# Mutating a helical minibinder against a COQ10 START domain protein

The target was a coenzyme Q-binding protein COQ10 START domain-containing protein from candidate phyla bacteria, possibly a single domain of it: MARRLFTSLPLGLEVEASELMSMPSLDRTPRRPRATLALISMAFGLAAASGAASLGLSADQQHRLAAGEVVVLDTLPPGASKSSGGGTAVGLVRAAPERVWPVLVDYRGHARYYPRVVSAELVEADAQHALVRYVVGVGPFSFGFHMIKYPNPVRRRIEWHLDANHANNFFRENTGYWQVDPAESGSLVTYAMAVRTILPGFVTLGAERESLVDTIKRLRKLVED

The starting design was an 86-residue minibinder: MFERLKKLSRKEMIKQLRKMLRMLEEDGNPAFPNLIDYIRKVLENADDDDDDEEFRMKFIIVFIFLDIHAGDFLRRILRALEDDEE

Computed backbone of the complex, before any changes:
Amino acid sequence: MARRLFTSLPLGLEVEASELMSMPSLDRTPRRPRATLALISMAFGLAAASGAASLGLSADQQHRLAAGEVVVLDTLPPGASKSSGGGTAVGLVRAAPERVWPVLVDYRGHARYYPRVVSAELVEADAQHALVRYVVGVGPFSFGFHMIKYPNPVRRRIEWHLDANHANNFFRENTGYWQVDPAESGSLVTYAMAVRTILPGFVTLGAERESLVDTIKRLRKLVED
Amino acid sequence: MFERLKKLSRKEMIKQLRKMLRMLEEDGNPAFPNLIDYIRKVLENADDDDDDEEFRMKFIIVFIFLDIHAGDFLRRILRALEDDEE
Repeated sequence: MARRLFTSLPLGLEVEASELMSMPSLDRTPRRPRATLALISMAFGLAAASGAASLGLSADQQHRLAAGEVVVLDTLPPGASKSSGGGTAVGLVRAAPERVWPVLVDYRGHARYYPRVVSAELVEADAQHALVRYVVGVGPFSFGFHMIKYPNPVRRRIEWHLDANHANNFFRENTGYWQVDPAESGSLVTYAMAVRTILPGFVTLGAERESLVDTIKRLRKLVED
Repeated sequence: MFERLKKLSRKEMIKQLRKMLRMLEEDGNPAFPNLIDYIRKVLENADDDDDDEEFRMKFIIVFIFLDIHAGDFLRRILRALEDDEE
């Protein structure tokens, strides 16, 4: 017989550490914004200060964020291998969290702002998990892989990792998260990723951090009008 | 074009790697030495026991490098490979 699965969770503390309970189961050619980018930079100054302090940004980084820069940190997402490439990018977006969040969980639409993503198919989903099949294009070649997404609409956070049940021949690790926080004139958006691939290090040099920045800039362009 | 690159035999991939190596050496771009050394090593080991899929991945990595770091040169490479198909 099905039992009541509802539980009251303690807010904030060990919840993330205790989510380890077994769950089977079952979410690139942008145009350059010209005058709009300058206006967005000026509008976001005050909001960045409070969110940026919680991320551990230096005062210089907070000033750059407030000026509209996407700031990149070396911090990898939780649980990432130390040998992974990637990091964390933070940017202000002049759209409310209610406008940003639906775009992030529209997994079929991810090709609109993830660099090199050719397609994204939602394979299955329920309230806690989505299995998404991505195809990325690199030059004349493409690679398919599957990702398990864990959306939390209350926190406006999406975590993911590579689906071990589907073989692929490109990624050895792919994990990360999006976080959307309110800010004075819109949202503070955090995007973290950690990847390991078959590529030699000289091939990927700098490309992961450029991808972090580019993704936030494309998201910004997509949700701001 | 990418359909044809996915279908190349090992012998055909070796031929294309030699052509690409020559083009890279003739260009003289200071960004290419690591790729040139990589291709030379791939060609030196082309008869090793690795399977054809592992060799194909090494071939693909050359195009990935060019796509990331030298997109204009990648277009030249792809055009040159297309001309071989008479």

The site was largely hydrophobic and centred on two stretches of the target, Val138 to Phe143 and Ile198 to Val203. The binder's fourth helix lay against both, and its Asp67 formed a salt bridge with target Arg116. Helix 1 met the target's Pro140 and Phe141, while helix 3 met its Phe202. Nothing was measured in a lab: the structures and the effect of every mutation were computed predictions.

Each design was compared with its parent, the best design up to that point.

## Phe65Glu

Binder Phe65, on helix 4, rested against the target's Phe202 and Val203. With glutamate there, predicted binding was far weaker, and the starting design remained the parent. The variant could not be placed reliably on the target. The likely problem was trading an aromatic ring for a charge beside two nonpolar side chains, which offer a carboxylate nothing in return for the water it sheds.

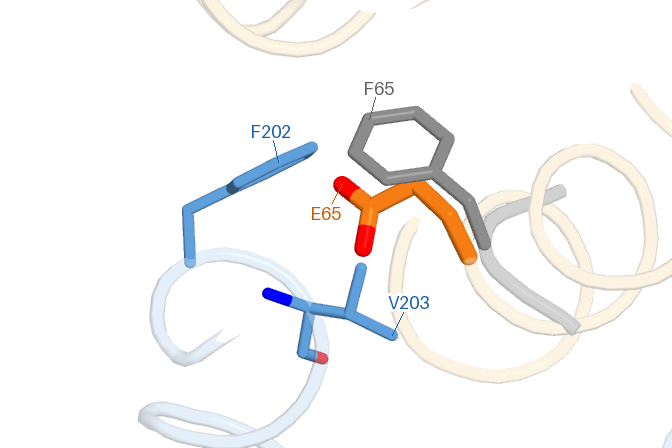
Phe65Glu beside target Phe202 and Val203, with the old side chain gray, the new one orange and the target's residues blue. Here and below, any dashes link polar atoms that lie close in one sampled model; the text follows the consensus of the predictions, so the two can differ.

## Ile64Tyr and His69Met

Both mutations fell on helix 4, where Ile64 nestled among target Val138, Phe143 and Leu199, and His69 hydrogen-bonded to the backbone of target Val203. The design came out far behind in the prediction and was dropped. No trustworthy binding mode emerged. Tyrosine may have been too large for the space, and methionine cannot replace histidine's hydrogen bond, but the two effects were not separated.

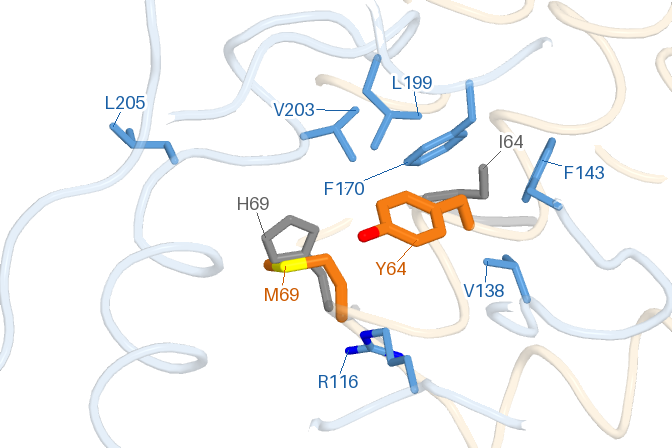
Ile64Tyr and His69Met among target residues including Val138, Phe143, Leu199 and Val203.

## Phe2Glu

Near the start of helix 1, Phe2 touched target Pro140. The predicted effect of glutamate was positive, and this design became the parent. Glu2 lay against both Pro140 and Phe141 and hydrogen-bonded to the backbone of target Ser142, while binder Met1 also reached Pro140. Glutamate probably suited this spot because its methylenes could cover the rings while its tip satisfied a backbone group that phenylalanine could not.

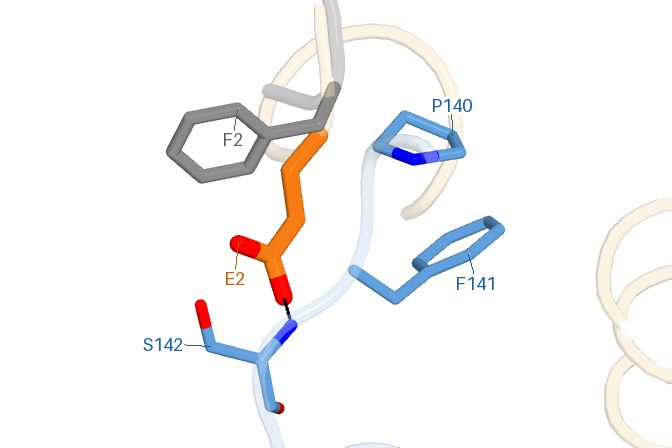
Phe2Glu near target Pro140, Phe141 and Ser142, with the old binder laid onto the new pose.

## Phe65Tyr

This mutation added a hydroxyl to the binder ring that met target Phe202 and Val203. Predicted binding was about the same, so the parent stayed. Tyr65 kept both contacts, although binder Leu35, which touched Phe202 in the parent, no longer did. The ring itself seemed to be what this patch needed.

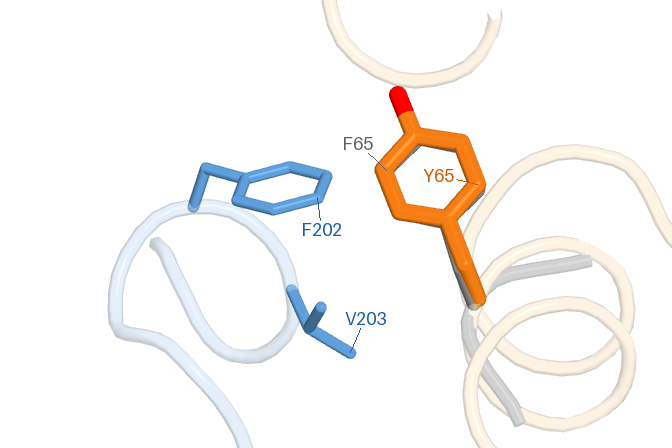
Phe65Tyr with target Phe202 and Val203.

## Glu53Ile and Phe65Ile

On helix 4, Glu53 had no steady contact with the target, whereas Phe65 covered target Phe202 and Val203. Making both isoleucine had a large negative predicted effect, and neither was kept. The complex no longer had a dependable predicted arrangement. Alongside the glutamate and tyrosine results, this suggested that position 65 needed a broad aromatic face, though Glu53Ile may have contributed.

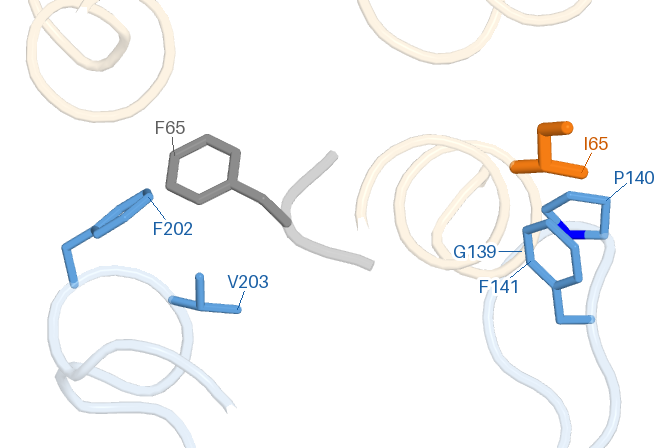
Phe65Ile near target Phe202 and Val203, with the variant laid onto the earlier design's pose.

## Leu35Met and Ile61Met

Leu35, on helix 3, touched target Phe202, and Ile61, on helix 4, touched target Leu199 and Pro200. The double methionine design came out behind in the prediction and was set aside. Met61 kept its partners and added target Val203, but Met35 only grazed Phe202, and binder Asn34 lost contact with that ring. Looser packing around Phe202, or the cost of ordering two flexible side chains, may have outweighed the extra reach.

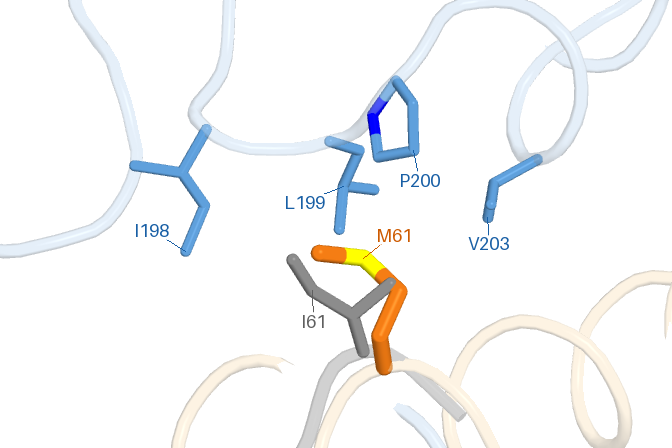
Ile61Met with target Ile198, Leu199, Pro200 and Val203.

## Gln16Tyr

Gln16 sat on helix 2 and made no lasting contact with the target. Tyrosine left predicted binding essentially unchanged and was not carried forward. It found no partner either, as one might expect so far from the site. Binder Met1 lost its contact with target Pro140 at no evident cost.

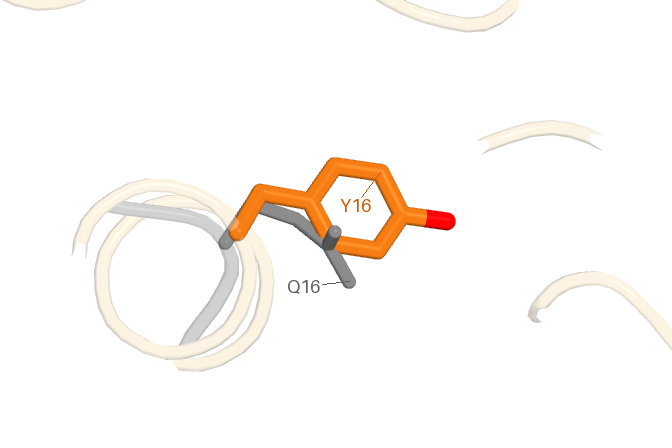
Gln16Tyr, with no target residue close enough to be drawn.

## Glu2Asn and Leu5Tyr

On helix 1, Glu2 and Leu5 both lay against target Pro140 and Phe141, with Glu2 also bonded to the Ser142 backbone. Predicted binding was weaker with asparagine and tyrosine, and the parent was retained. The binder shifted on the target. Tyr5 still touched both rings, but Asn2 made only a backbone-to-backbone hydrogen bond with Pro140. Asparagine was perhaps too short to reach Ser142, or the bulkier tyrosine may have displaced the helix.

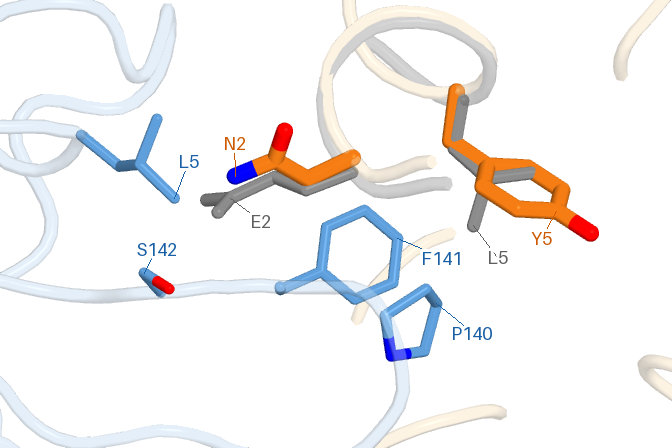
Glu2Asn and Leu5Tyr near target Pro140, Phe141 and Ser142, with the old binder laid onto the new pose.

## Met57Asp

In the parent, Met57 on helix 4 touched target Ile198. Aspartate came out about level in the prediction, so methionine stayed. Asp57 had no steady partner, and binder Ile61 lost its contact with target Leu199. Methionine's packing here apparently contributed little.

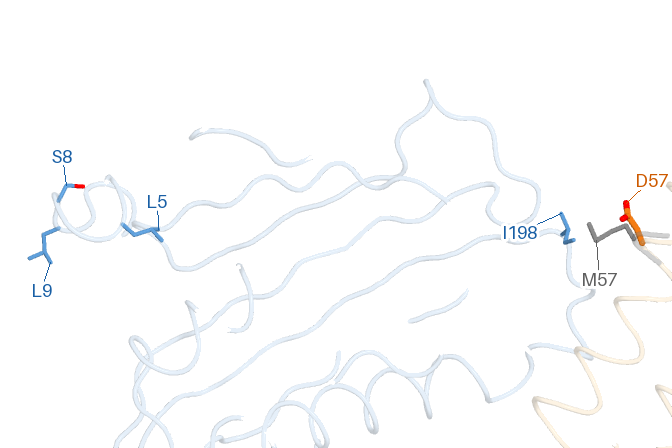
Met57Asp with target Leu5, Ser8, Leu9 and Ile198.

## Glu2Leu and Met57Leu

Leucine replaced both Glu2, which engaged target Pro140, Phe141 and Ser142, and Met57, which met target Ile198. The predicted effect was strongly negative, and the pair was discarded. Leu57 still touched Ile198, but Leu2 kept only Pro140, and binder Met1 came away from that proline. Since position 57 had tolerated aspartate, the loss of glutamate's interactions was the likelier cause, although neither leucine was tested alone.

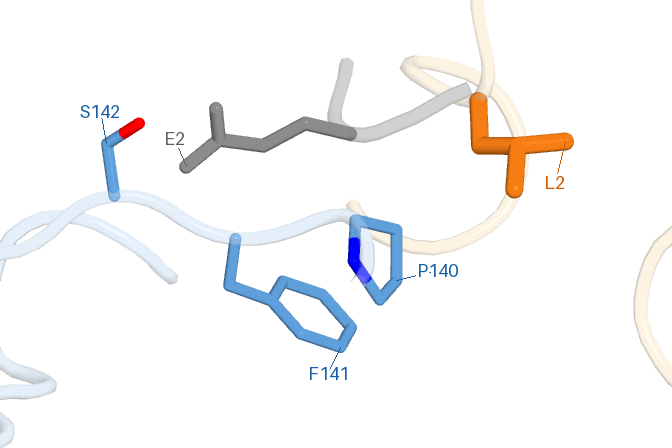
Glu2Leu with target Pro140, Phe141 and Ser142.

## Lys6Arg and Phe63Ile

Lys6, on helix 1, had touched target Phe141 in the starting design but had no steady contact in the parent. Phe63, on helix 4, lay against target Pro140 and Phe141. Together the mutations weakened predicted binding, leaving the parent in place.

Arg6 reached Phe141 and hydrogen-bonded to the target's Ser142 backbone, and Ile63 kept both partners. Elsewhere, binder Met1, Leu35 and Asp67 lost their respective contacts with target Pro140, Phe202 and Val138. The smaller, branched isoleucine may have seated helix 4 less well, masking any benefit from arginine.

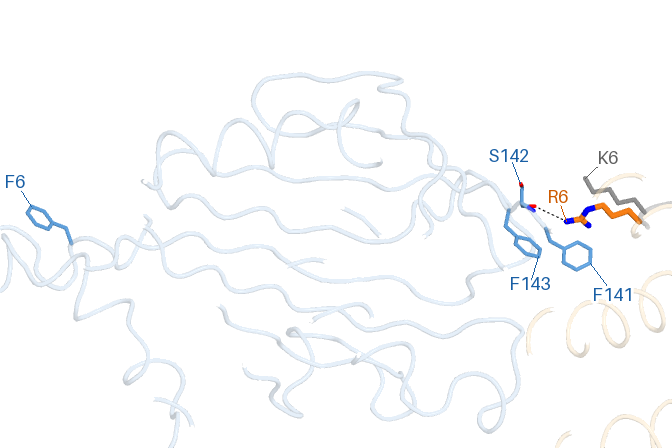
Lys6Arg with target Phe6, Phe141, Ser142 and Phe143.

## Glu2Gly and Arg56Trp

This design removed the Glu2 side chain from target Pro140, Phe141 and Ser142, and put tryptophan at Arg56, a helix 4 residue without a steady target contact. It fell behind the parent in the prediction and went no further. Trp56 reached Phe141, while Gly2 made only a main-chain hydrogen bond with Pro140. Binder Leu5 also lost Pro140, and Ile61 lost target Leu199. The new aromatic contact apparently did not make up for these losses.

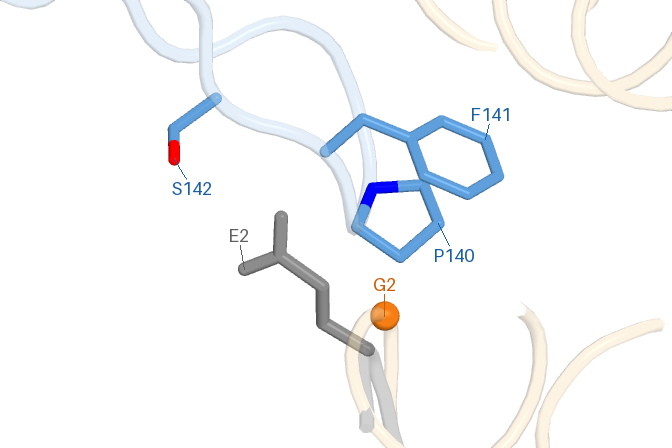
Glu2Gly with target Pro140, Phe141 and Ser142.

## Met57Phe and Ile60Val

A turn apart on helix 4, Met57 touched target Ile198 and Ile60 touched target Phe141. With phenylalanine and valine in their places, predicted binding was much weaker, and neither was adopted. Both new residues kept the same partners, and only binder Leu35's contact with target Phe202 disappeared. That had also happened harmlessly with Phe65Tyr, so the contacts did not explain the drop.

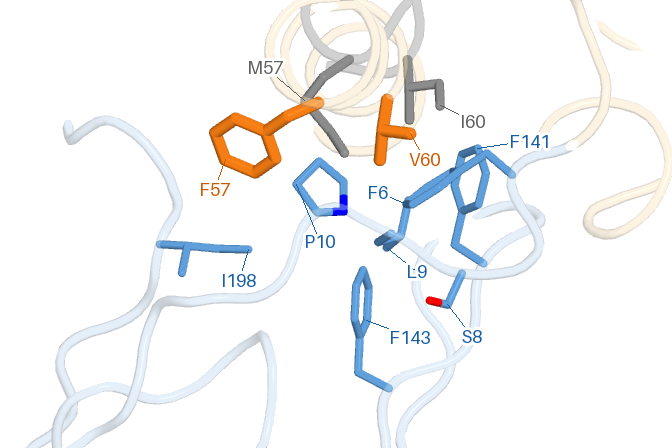
Met57Phe and Ile60Val among target residues including Phe141, Phe143 and Ile198.

## Ile60Trp and Ile61Pro

These helix 4 neighbours faced different parts of the target: Ile60 met Phe141, and Ile61 met Leu199 and Pro200. The predicted effect of mutating them was negative, so the parent stood. Trp60 added target Phe143, and Pro61 kept both partners. Binder Ile64 gained target Val203 and Ile68 gained Thr204 and Ala207, while Asp67 lost Val138. Proline lacks the amide hydrogen that a helix relies on, so the added contacts may have reflected distortion, though tryptophan's bulk could also have been responsible.

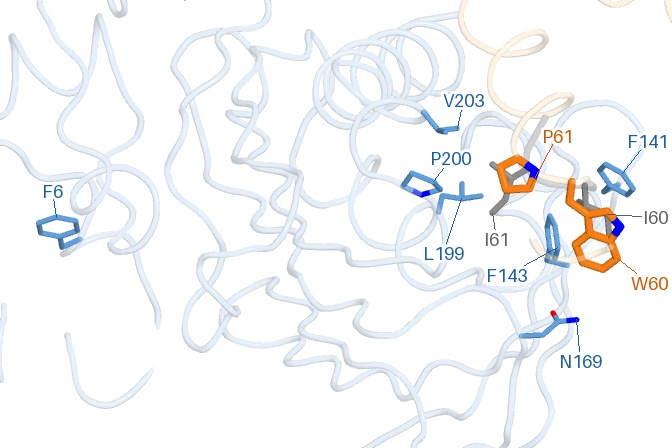
Ile60Trp and Ile61Pro among target residues including Phe141, Phe143, Leu199 and Pro200.

## Lys6Arg and Ile61Thr

Lys6 on helix 1 lacked a steady partner, and Ile61 on helix 4 rested on target Leu199 and Pro200. This design came out ahead in the prediction, and both mutations were kept. Arg6 again lay against target Phe141 and bonded to the Ser142 backbone. Thr61 touched only Leu199, and binder Met1 left target Pro140.

Arginine's flat guanidinium can cover a ring while donating hydrogen bonds, making it a plausible source of the gain. However, it had made the same contacts alongside Phe63Ile, where predicted binding fell, and neither it nor threonine was tested alone, so the credit belonged to the pair.

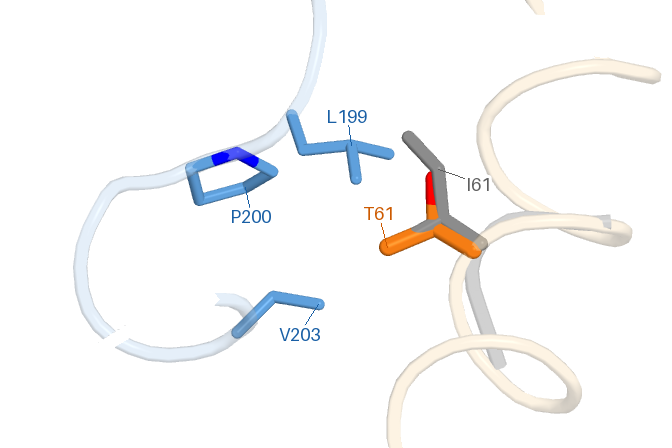
Ile61Thr with target Leu199, Pro200 and Val203.

## The final design: Phe2Glu, Lys6Arg and Ile61Thr

That last design was the best overall, with a confidently modelled interface and far stronger predicted binding than the start.

Its sequence was: MEERLRKLSRKEMIKQLRKMLRMLEEDGNPAFPNLIDYIRKVLENADDDDDDEEFRMKFITVFIFLDIHAGDFLRRILRALEDDEE

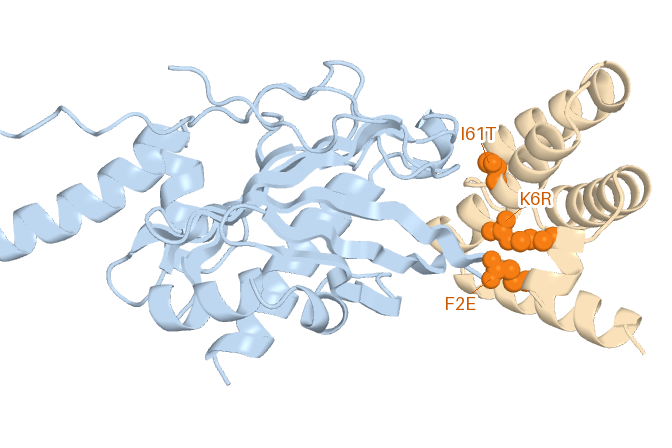
The whole final complex, with the target pale blue, the binder pale orange and the side chains changed by Phe2Glu, Lys6Arg and Ile61Thr as orange spheres.

## What this target wants from a binder

The predictions favored a hydrophobic face on helix 4, with Ile60 and Phe63 against target Phe141, and Ile64 among target Val138, Phe143 and Leu199. Position 65 did best with an aromatic ring, phenylalanine or tyrosine, against target Phe202 and Val203. Position 61 accommodated the small, branched threonine, and position 57 tolerated aspartate.

Around that face, the favored design used polar side chains to reach the target's backbone. Glu2 and Arg6 were long enough to lie across target Phe141 and bond to Ser142. Asp67 paired with target Arg116 and the Gly139 backbone, and His69 with the Val203 backbone, though neither was probed alone.

The predictions argued against glutamate at binder position 65, and against hydrophobic or shorter residues at position 2. On the evidence of paired mutations only, they also discouraged isoleucine at 63 or 65, tyrosine at 64, resizing Ile60, and methionine or proline at 61. Extra contacts alone did not ensure stronger predicted binding.